Student: Our target is a helitron helicase-like domain-containing protein from the spider Araneus ventricosus, possibly just one domain of it.

Target: MAILRKLGKPDLFLTFICNPSWSEILNCMEGVQRPEDRPDIIIHVFNMKLKELLEDICKHGIFGTVLAYIYVIEFQKRGLPHAHILLTLDSESKKFVQKIILTSL

Starting minibinder: RNYTIEDAKKALDRLKKIAGKNSIIINPPKNQDPYYILLIEGDKAYVIEDEELGKELIRAVEEEDYDPIESYTEKVLEEFKEKKQ

The two are predicted to dock like this:
Amino acid sequence: MAILRKLGKPDLFLTFICNPSWSEILNCMEGVQRPEDRPDIIIHVFNMKLKELLEDICKHGIFGTVLAYIYVIEFQKRGLPHAHILLTLDSESKKFVQKIILTSL
Amino acid sequence: RNYTIEDAKKALDRLKKIAGKNSIIINPPKNQDPYYILLIEGDKAYVIEDEELGKELIRAVEEEDYDPIESYTEKVLEEFKEKKQ
Repeated sequence: MAILRKLGKPDLFLTFICNPSWSEILNCMEGVQRPEDRPDIIIHVFNMKLKELLEDICKHGIFGTVLAYIYVIEFQKRGLPHAHILLTLDSESKKFVQKIILTSL
Repeated sequence: RNYTIEDAKKALDRLKKIAGKNSIIINPPKNQDPYYILLIEGDKAYVIEDEELGKELIRAVEEEDYDPIESYTEKVLEEFKEKKQ
């Protein structure tokens, strides 16, 4: 809709996917419960980790300087949340993200 | 600030810590450079270079159509598994 006009063209697109096997989720299970039995715990832990990721991005500069960001949370068929995060970075930070990717090779 | 290779390694390690076992961070910025897709799984990171897939993702993002992005994510995971990376 108007997201790109408001944000400008995004420089980075991230997808953060909930892992139902995170220890923070499994440690809250009682008896024979499975993660799919406790969507309240799944959502809570996901939101905690998403907040930590957003703080790393926006406050701690894991990708450099963020000029703007927006995110959307979507739920998959199994009820697992995904976050899609769109970032606009300054020019030096764009180069930094490329370096992060190349370093992983 | 000038970013070094060590800065990049620290950022990558932090992403792995946040992601844990199966979280995915995908797609570099861009439209005209080589199209690298970064997949993080466990304590490892994998890079997939696929120009056509990268262009498809950029189009989806530019059109603000978030429903196809889940299909993109599945394609990236399948391509990684097929290549045994």

What is the site like?

Tutor: It combines target strands, including F13 to I17, with a largely hydrophobic helix-and-loop patch around I62, F96 and I100. All structures and effects on binding here are computed, not measured.

Student: Round 1 edits the binder with I26M/E62Q. I26 grazes target F13 and L14, and E62 grazes target L4 and K9. Is that bad news?

Tutor: Yes, predicted binding suffers against the start, our current lead. No reliable pose emerges, and such faint contacts don't explain why.

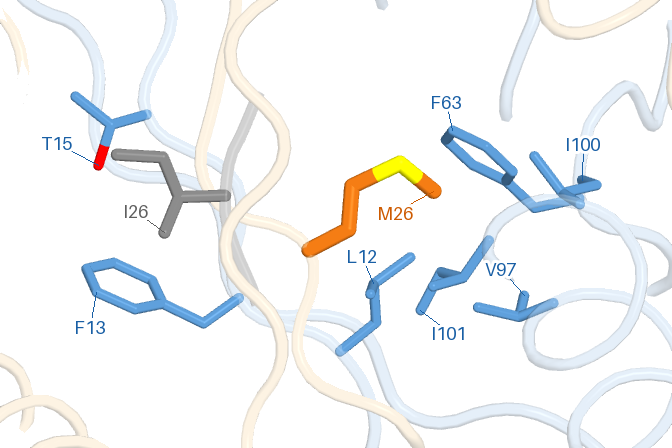
I26M near target L12, F13 and F63, with the old side chain gray, the new one orange and target residues blue. These views use one predicted model apiece and draw its polar contacts as dashes; the description keeps to bonds found in a majority of the models.

Student: Round 2 is Y3R/D7E. Loop residue Y3 rests on target G64, E92 and F96, and D7 also meets F96. Does binding survive intact?

Tutor: No, it is predicted to weaken, with no settled pose. Losing an aromatic ring beside target F96 may contribute.

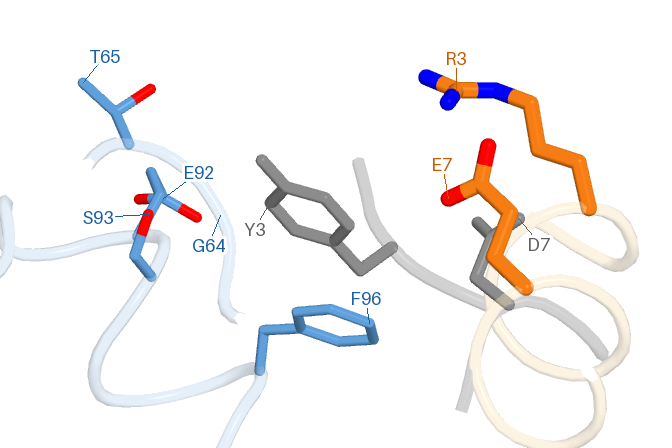
Y3R/D7E, overlaid on the earlier pose, near target E92 and F96.

Student: Round 3 is P29Q/D67A. Loop residue P29 touches target D11, while D67 has no steady partner. Is affinity gained or lost?

Tutor: The modelled affinity falls, and placement is uncertain. Polar glutamine may suit this spot poorly, though either edit could be responsible.

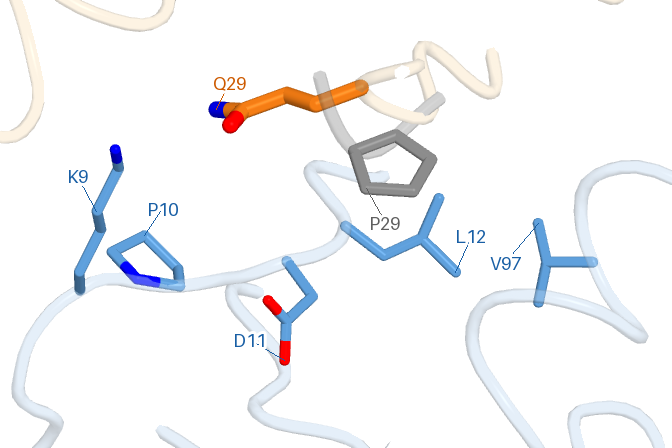
P29Q near target P10, D11 and L12.

Student: Round 4 is A19L/Y66I. A19 brushes target W22, and Y66, in the third helix, lies against target I3, V72 and E74. Bad news?

Tutor: Yes, binding is expected to suffer, and no dependable pose appears. Isoleucine may cover less than tyrosine's ring, or leucine may crowd target W22.

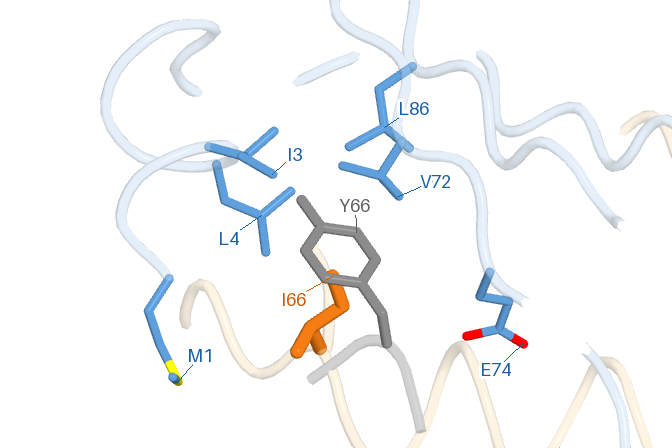
Y66I near target I3, V72 and E74.

Student: Round 5 is V47A/E70N. Strand residue V47 contacts target I101, S104 and L105. Helical E70 hydrogen-bonds to target Q76, H82 and H84. Does binding hold up?

Tutor: Yes, and it improves greatly in the prediction, making this the current lead. A47 only skims target L105, and N70 keeps just the Q76 bond. Elsewhere, binder N22 gains hydrogen bonds to target N19 and W22, though binder E64 and I69 lose contacts. Smaller side chains may let the binder settle better, but neither edit can be credited alone.

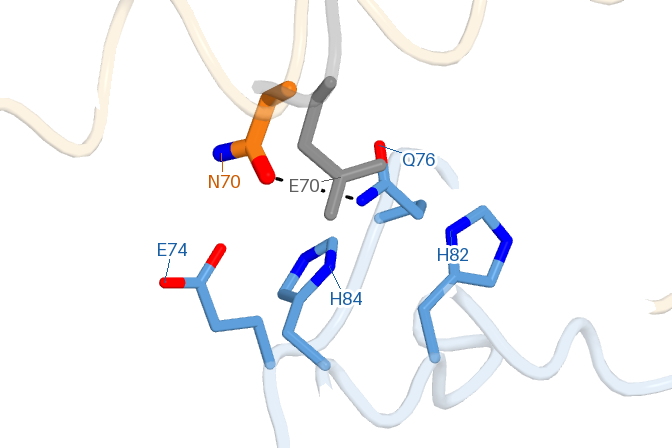
E70N near target E74, Q76, H82 and H84.

Student: Round 6 is S23I/N27Q. These first-strand residues form backbone hydrogen bonds with target I17 and F13, respectively. Gain or loss?

Tutor: A large predicted loss, without a trustworthy pose. Bulkier side chains may disturb the pairing of binder and target strands.

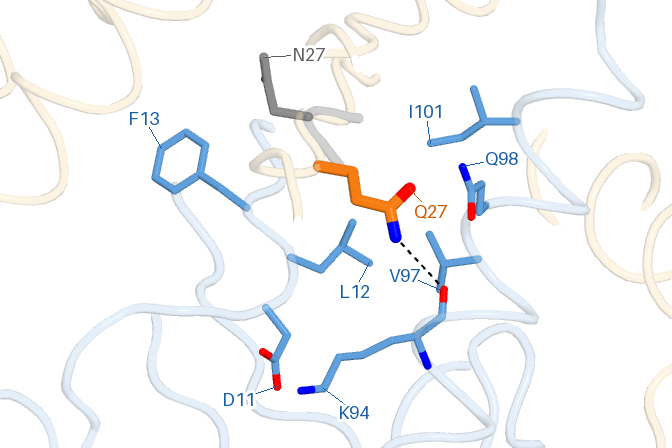
N27Q near target D11, L12 and F13.

Student: Round 7 is R1E/T73V. R1 hydrogen-bonds to target T65, and helical T73 lightly touches target T15, I17, H82 and H84. Does that spell trouble?

Tutor: Yes, computed binding suffers badly, leaving the pose unresolved. Reversing the terminal charge or removing a hydroxyl near the histidines might be costly.

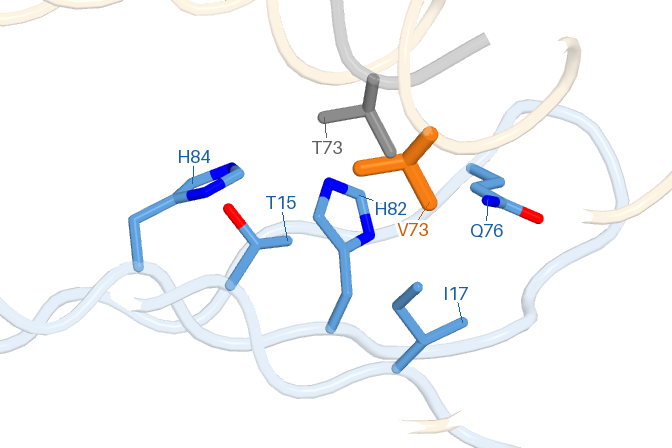
T73V near target T15, I17, H82 and H84.

Student: Round 8 is A8R/L57A. A8, in the first helix, sits against target K99 and I100. L57, in the second, meets target F13. Does binding survive?

Tutor: It weakens sharply in the prediction, with no convincing pose. Arginine probably brings bulk and like charge to target K99, while alanine gives F13 less cover.

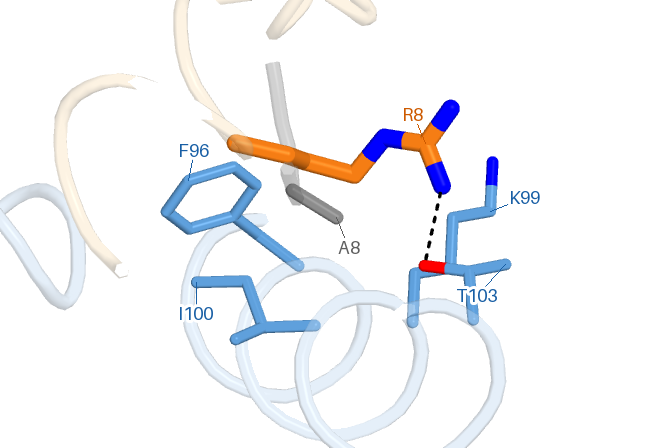
A8R near target K99, I100 and T103.

Student: Round 9 is A11S/L77F. Helical A11 nestles against target I62 and I100, and L77 against target I17. Which way does affinity go?

Tutor: Far down, as modelled. S11 keeps those contacts and hydrogen-bonds to the target I62 backbone, but F77 scarcely reaches I17, and binder N22 loses its bonds to target N19 and W22. One new hydrogen bond apparently cannot offset the disruption.

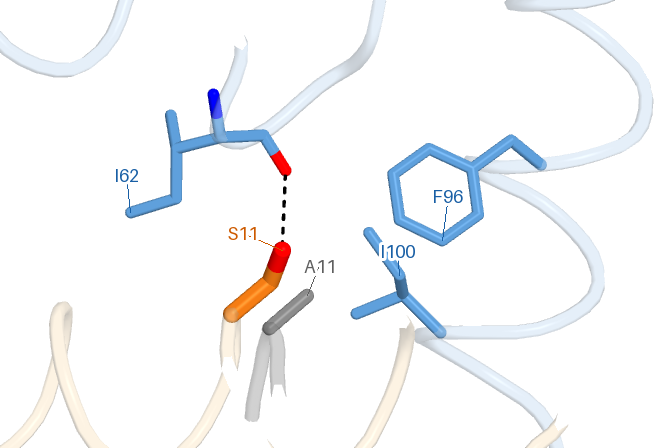
A11S near target I62, F96 and I100.

Student: Round 10 is K21M/I25T. The backbone of loop residue K21 bonds to target N19. Strand residue I25 pairs with target T15 and leans on I17. Bad news?

Tutor: Yes, predicted binding suffers heavily, and no clear pose forms. Threonine suits strands but offers less nonpolar surface to target I17, which may matter.

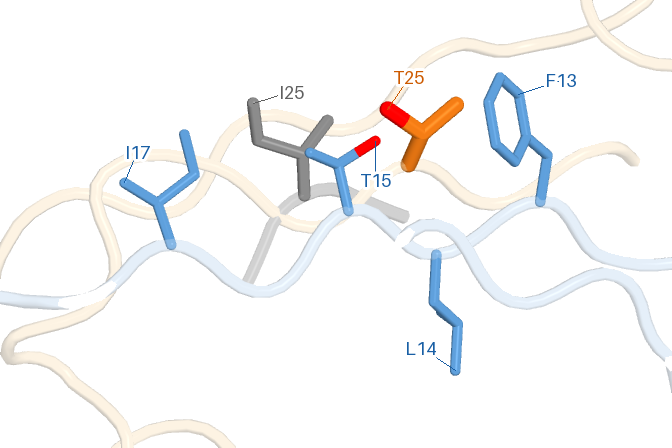
I25T near target T15 and I17.

Student: Round 11 is N22Y/A47E. Loop residue N22 touches target F16 and hydrogen-bonds to W22 and the N19 backbone. A47 skims target L105. Does binding stay intact?

Tutor: No, it is expected to weaken greatly, and the pose is uncertain. Tyrosine may not fit asparagine's niche, and glutamate puts charge beside a leucine.

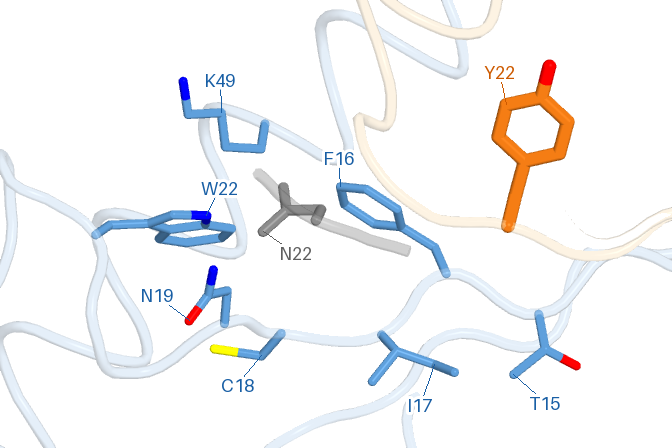
N22Y, overlaid on the earlier pose, near target F16, N19 and W22.

Student: Round 12 is P28L/Q32H. P28, in the first strand, contacts target I101, and loop residue Q32 contacts target Q98. Gain or loss?

Tutor: A steep computed loss. L28 still meets target I101, while H32 shifts to K94. Despite some new contacts, binder N22 loses its bond to target W22, and binder I25 leaves target I17. Proline's rigidity may help position the strand.

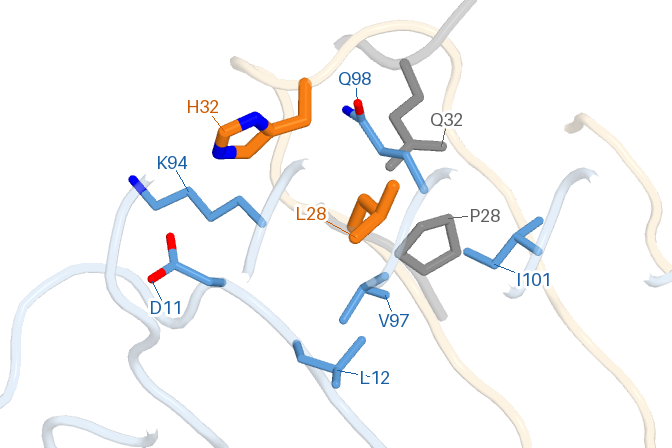
P28L/Q32H near target K94, Q98 and I101.

Student: Round 13 is I5K/N22R. Helical I5 grazes target K99 and T103, and N22 has its contacts with target F16, N19 and W22. Is this harmful?

Tutor: Yes, modelled binding suffers severely, with no reliable placement. Both larger replacements for binder N22 accompany losses, suggesting limited room, though lysine near target K99 could also hurt.

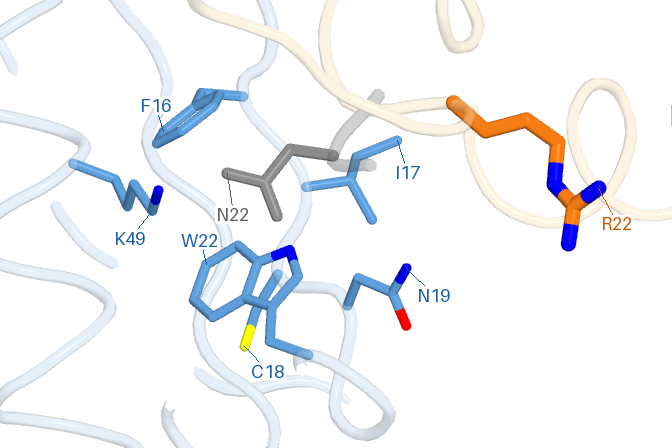
N22R, overlaid on the earlier pose, near target F16, N19 and W22.

Student: Round 14 is L12I/N70G. Binder L12 rests on target S104, and N70 hydrogen-bonds to target Q76. Does binding come through intact?

Tutor: No, the prediction is much weaker binding and no settled pose. Glycine cannot make that side-chain bond, and both substitutions may destabilize their helices.

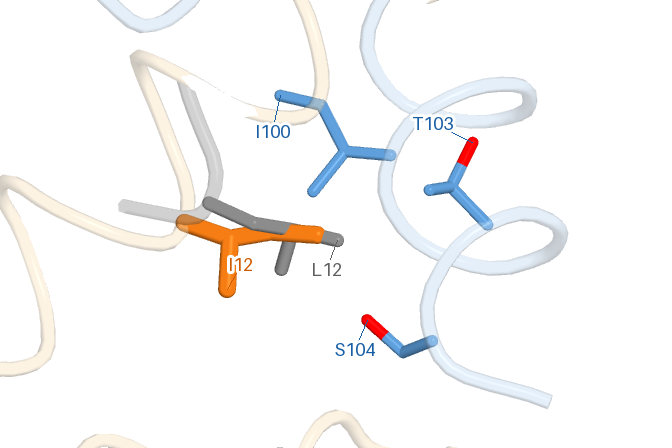
L12I near target I100, T103 and S104.

Student: Round 15 is P29L/E64G. P29 touches target D11, while loop residue E64 contacts target L4 and forms a salt bridge with R5. Gain or loss?

Tutor: A large predicted gain, so this becomes the current lead. L29 lies along target P10 through F13 and makes a backbone hydrogen bond with D11. G64 merely brushes target M1. Elsewhere, binder I69 regains target F13, and N70 bonds to target E74. Unlike proline, leucine has a backbone NH, which may extend the strand pairing. Glutamine has one too, so leucine's nonpolar packing, or the accompanying edits, probably matters as well.

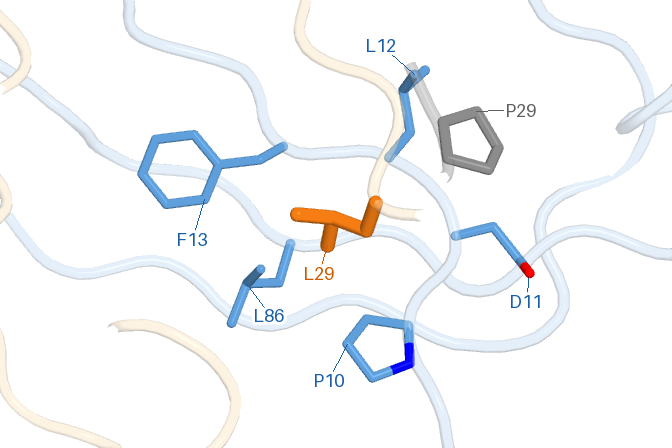
P29L near target P10, D11, L12 and F13.

Student: Round 16 is K21D/S23I. K21 bonds through its backbone to target N19 and rests on W22. S23 pairs with target I17. Bad news?

Tutor: Yes, expected binding drops steeply. D21 still bonds to target N19, but I23 loses the I17 pairing and only skims L14 to F16. Binder N22 also loses its bond to target N19. Both variants containing S23I fare poorly, suggesting isoleucine crowds this junction.

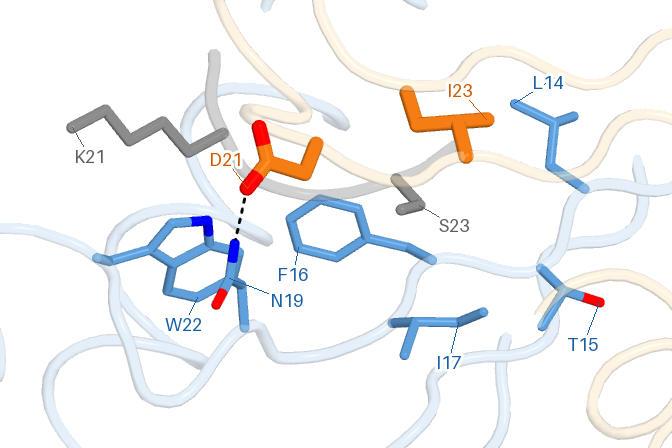
K21D/S23I near target F16, I17, N19 and W22.

Student: Round 17 is R1N/I25Q. R1 now grazes target E92, while I25 pairs with target T15 and covers T15 and I17. Does binding survive intact?

Tutor: No, predicted binding weakens greatly, without a dependable pose. As with threonine, a polar replacement for I25 may sacrifice packing, though losing R1 could contribute.

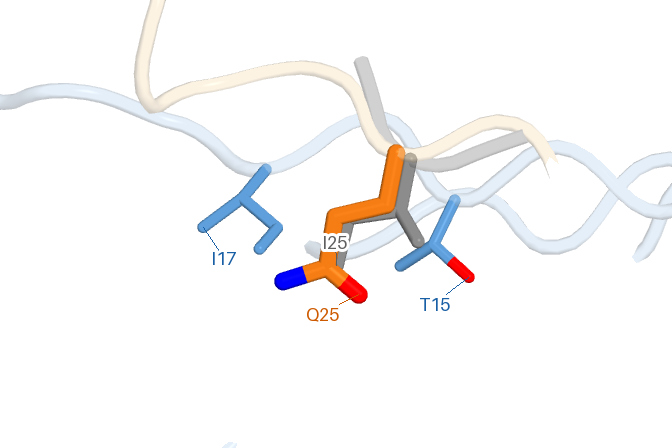
I25Q near target T15 and I17.

Student: Which design is best overall?

Tutor: The round 15 design, carrying V47A/E70N/P29L/E64G. It is predicted to bind far better than the start, with a confidently modelled interface.

Final design: RNYTIEDAKKALDRLKKIAGKNSIIINPLKNQDPYYILLIEGDKAYAIEDEELGKELIRAVEEGDYDPINSYTEKVLEEFKEKKQ

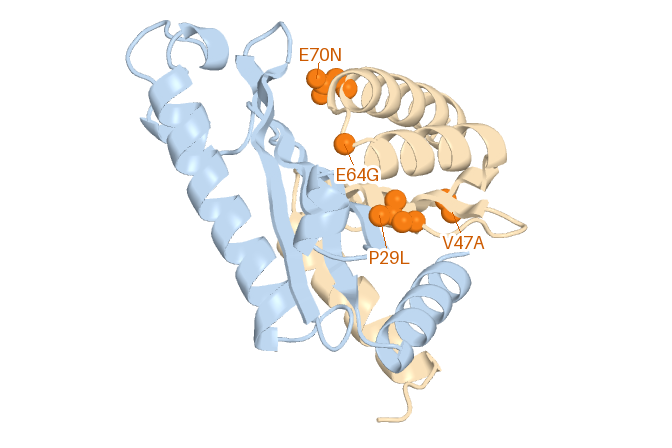
The final complex, with the target pale blue, the binder pale orange and changed side chains as orange spheres.

Student: What does this target want from a binder?

Tutor: The predictions favor strand pairing, with binder S23, I25, N27 and L29 bonding through their backbones to target I17, T15, F13 and D11. They favor compact polar residues at binder positions 22 and 23, nonpolar ones at 25 and 29, and proline at 28.

Around that strand, binder Y3 meets target F96, small A8 and A11 fit against target I100, and R14 forms a salt bridge with target D56. Hydrophobic L57, V61 and I69 cover target F13, while N70 bonds to target E74 and Q76. Small residues appear acceptable at binder positions 47 and 64.

Since every edit comes paired, these preferences are inferences. The predictions argue against bulk at binder positions 22 and 23, polar groups at 25, positive charge beside target K99, and anything that loosens the strand pairing.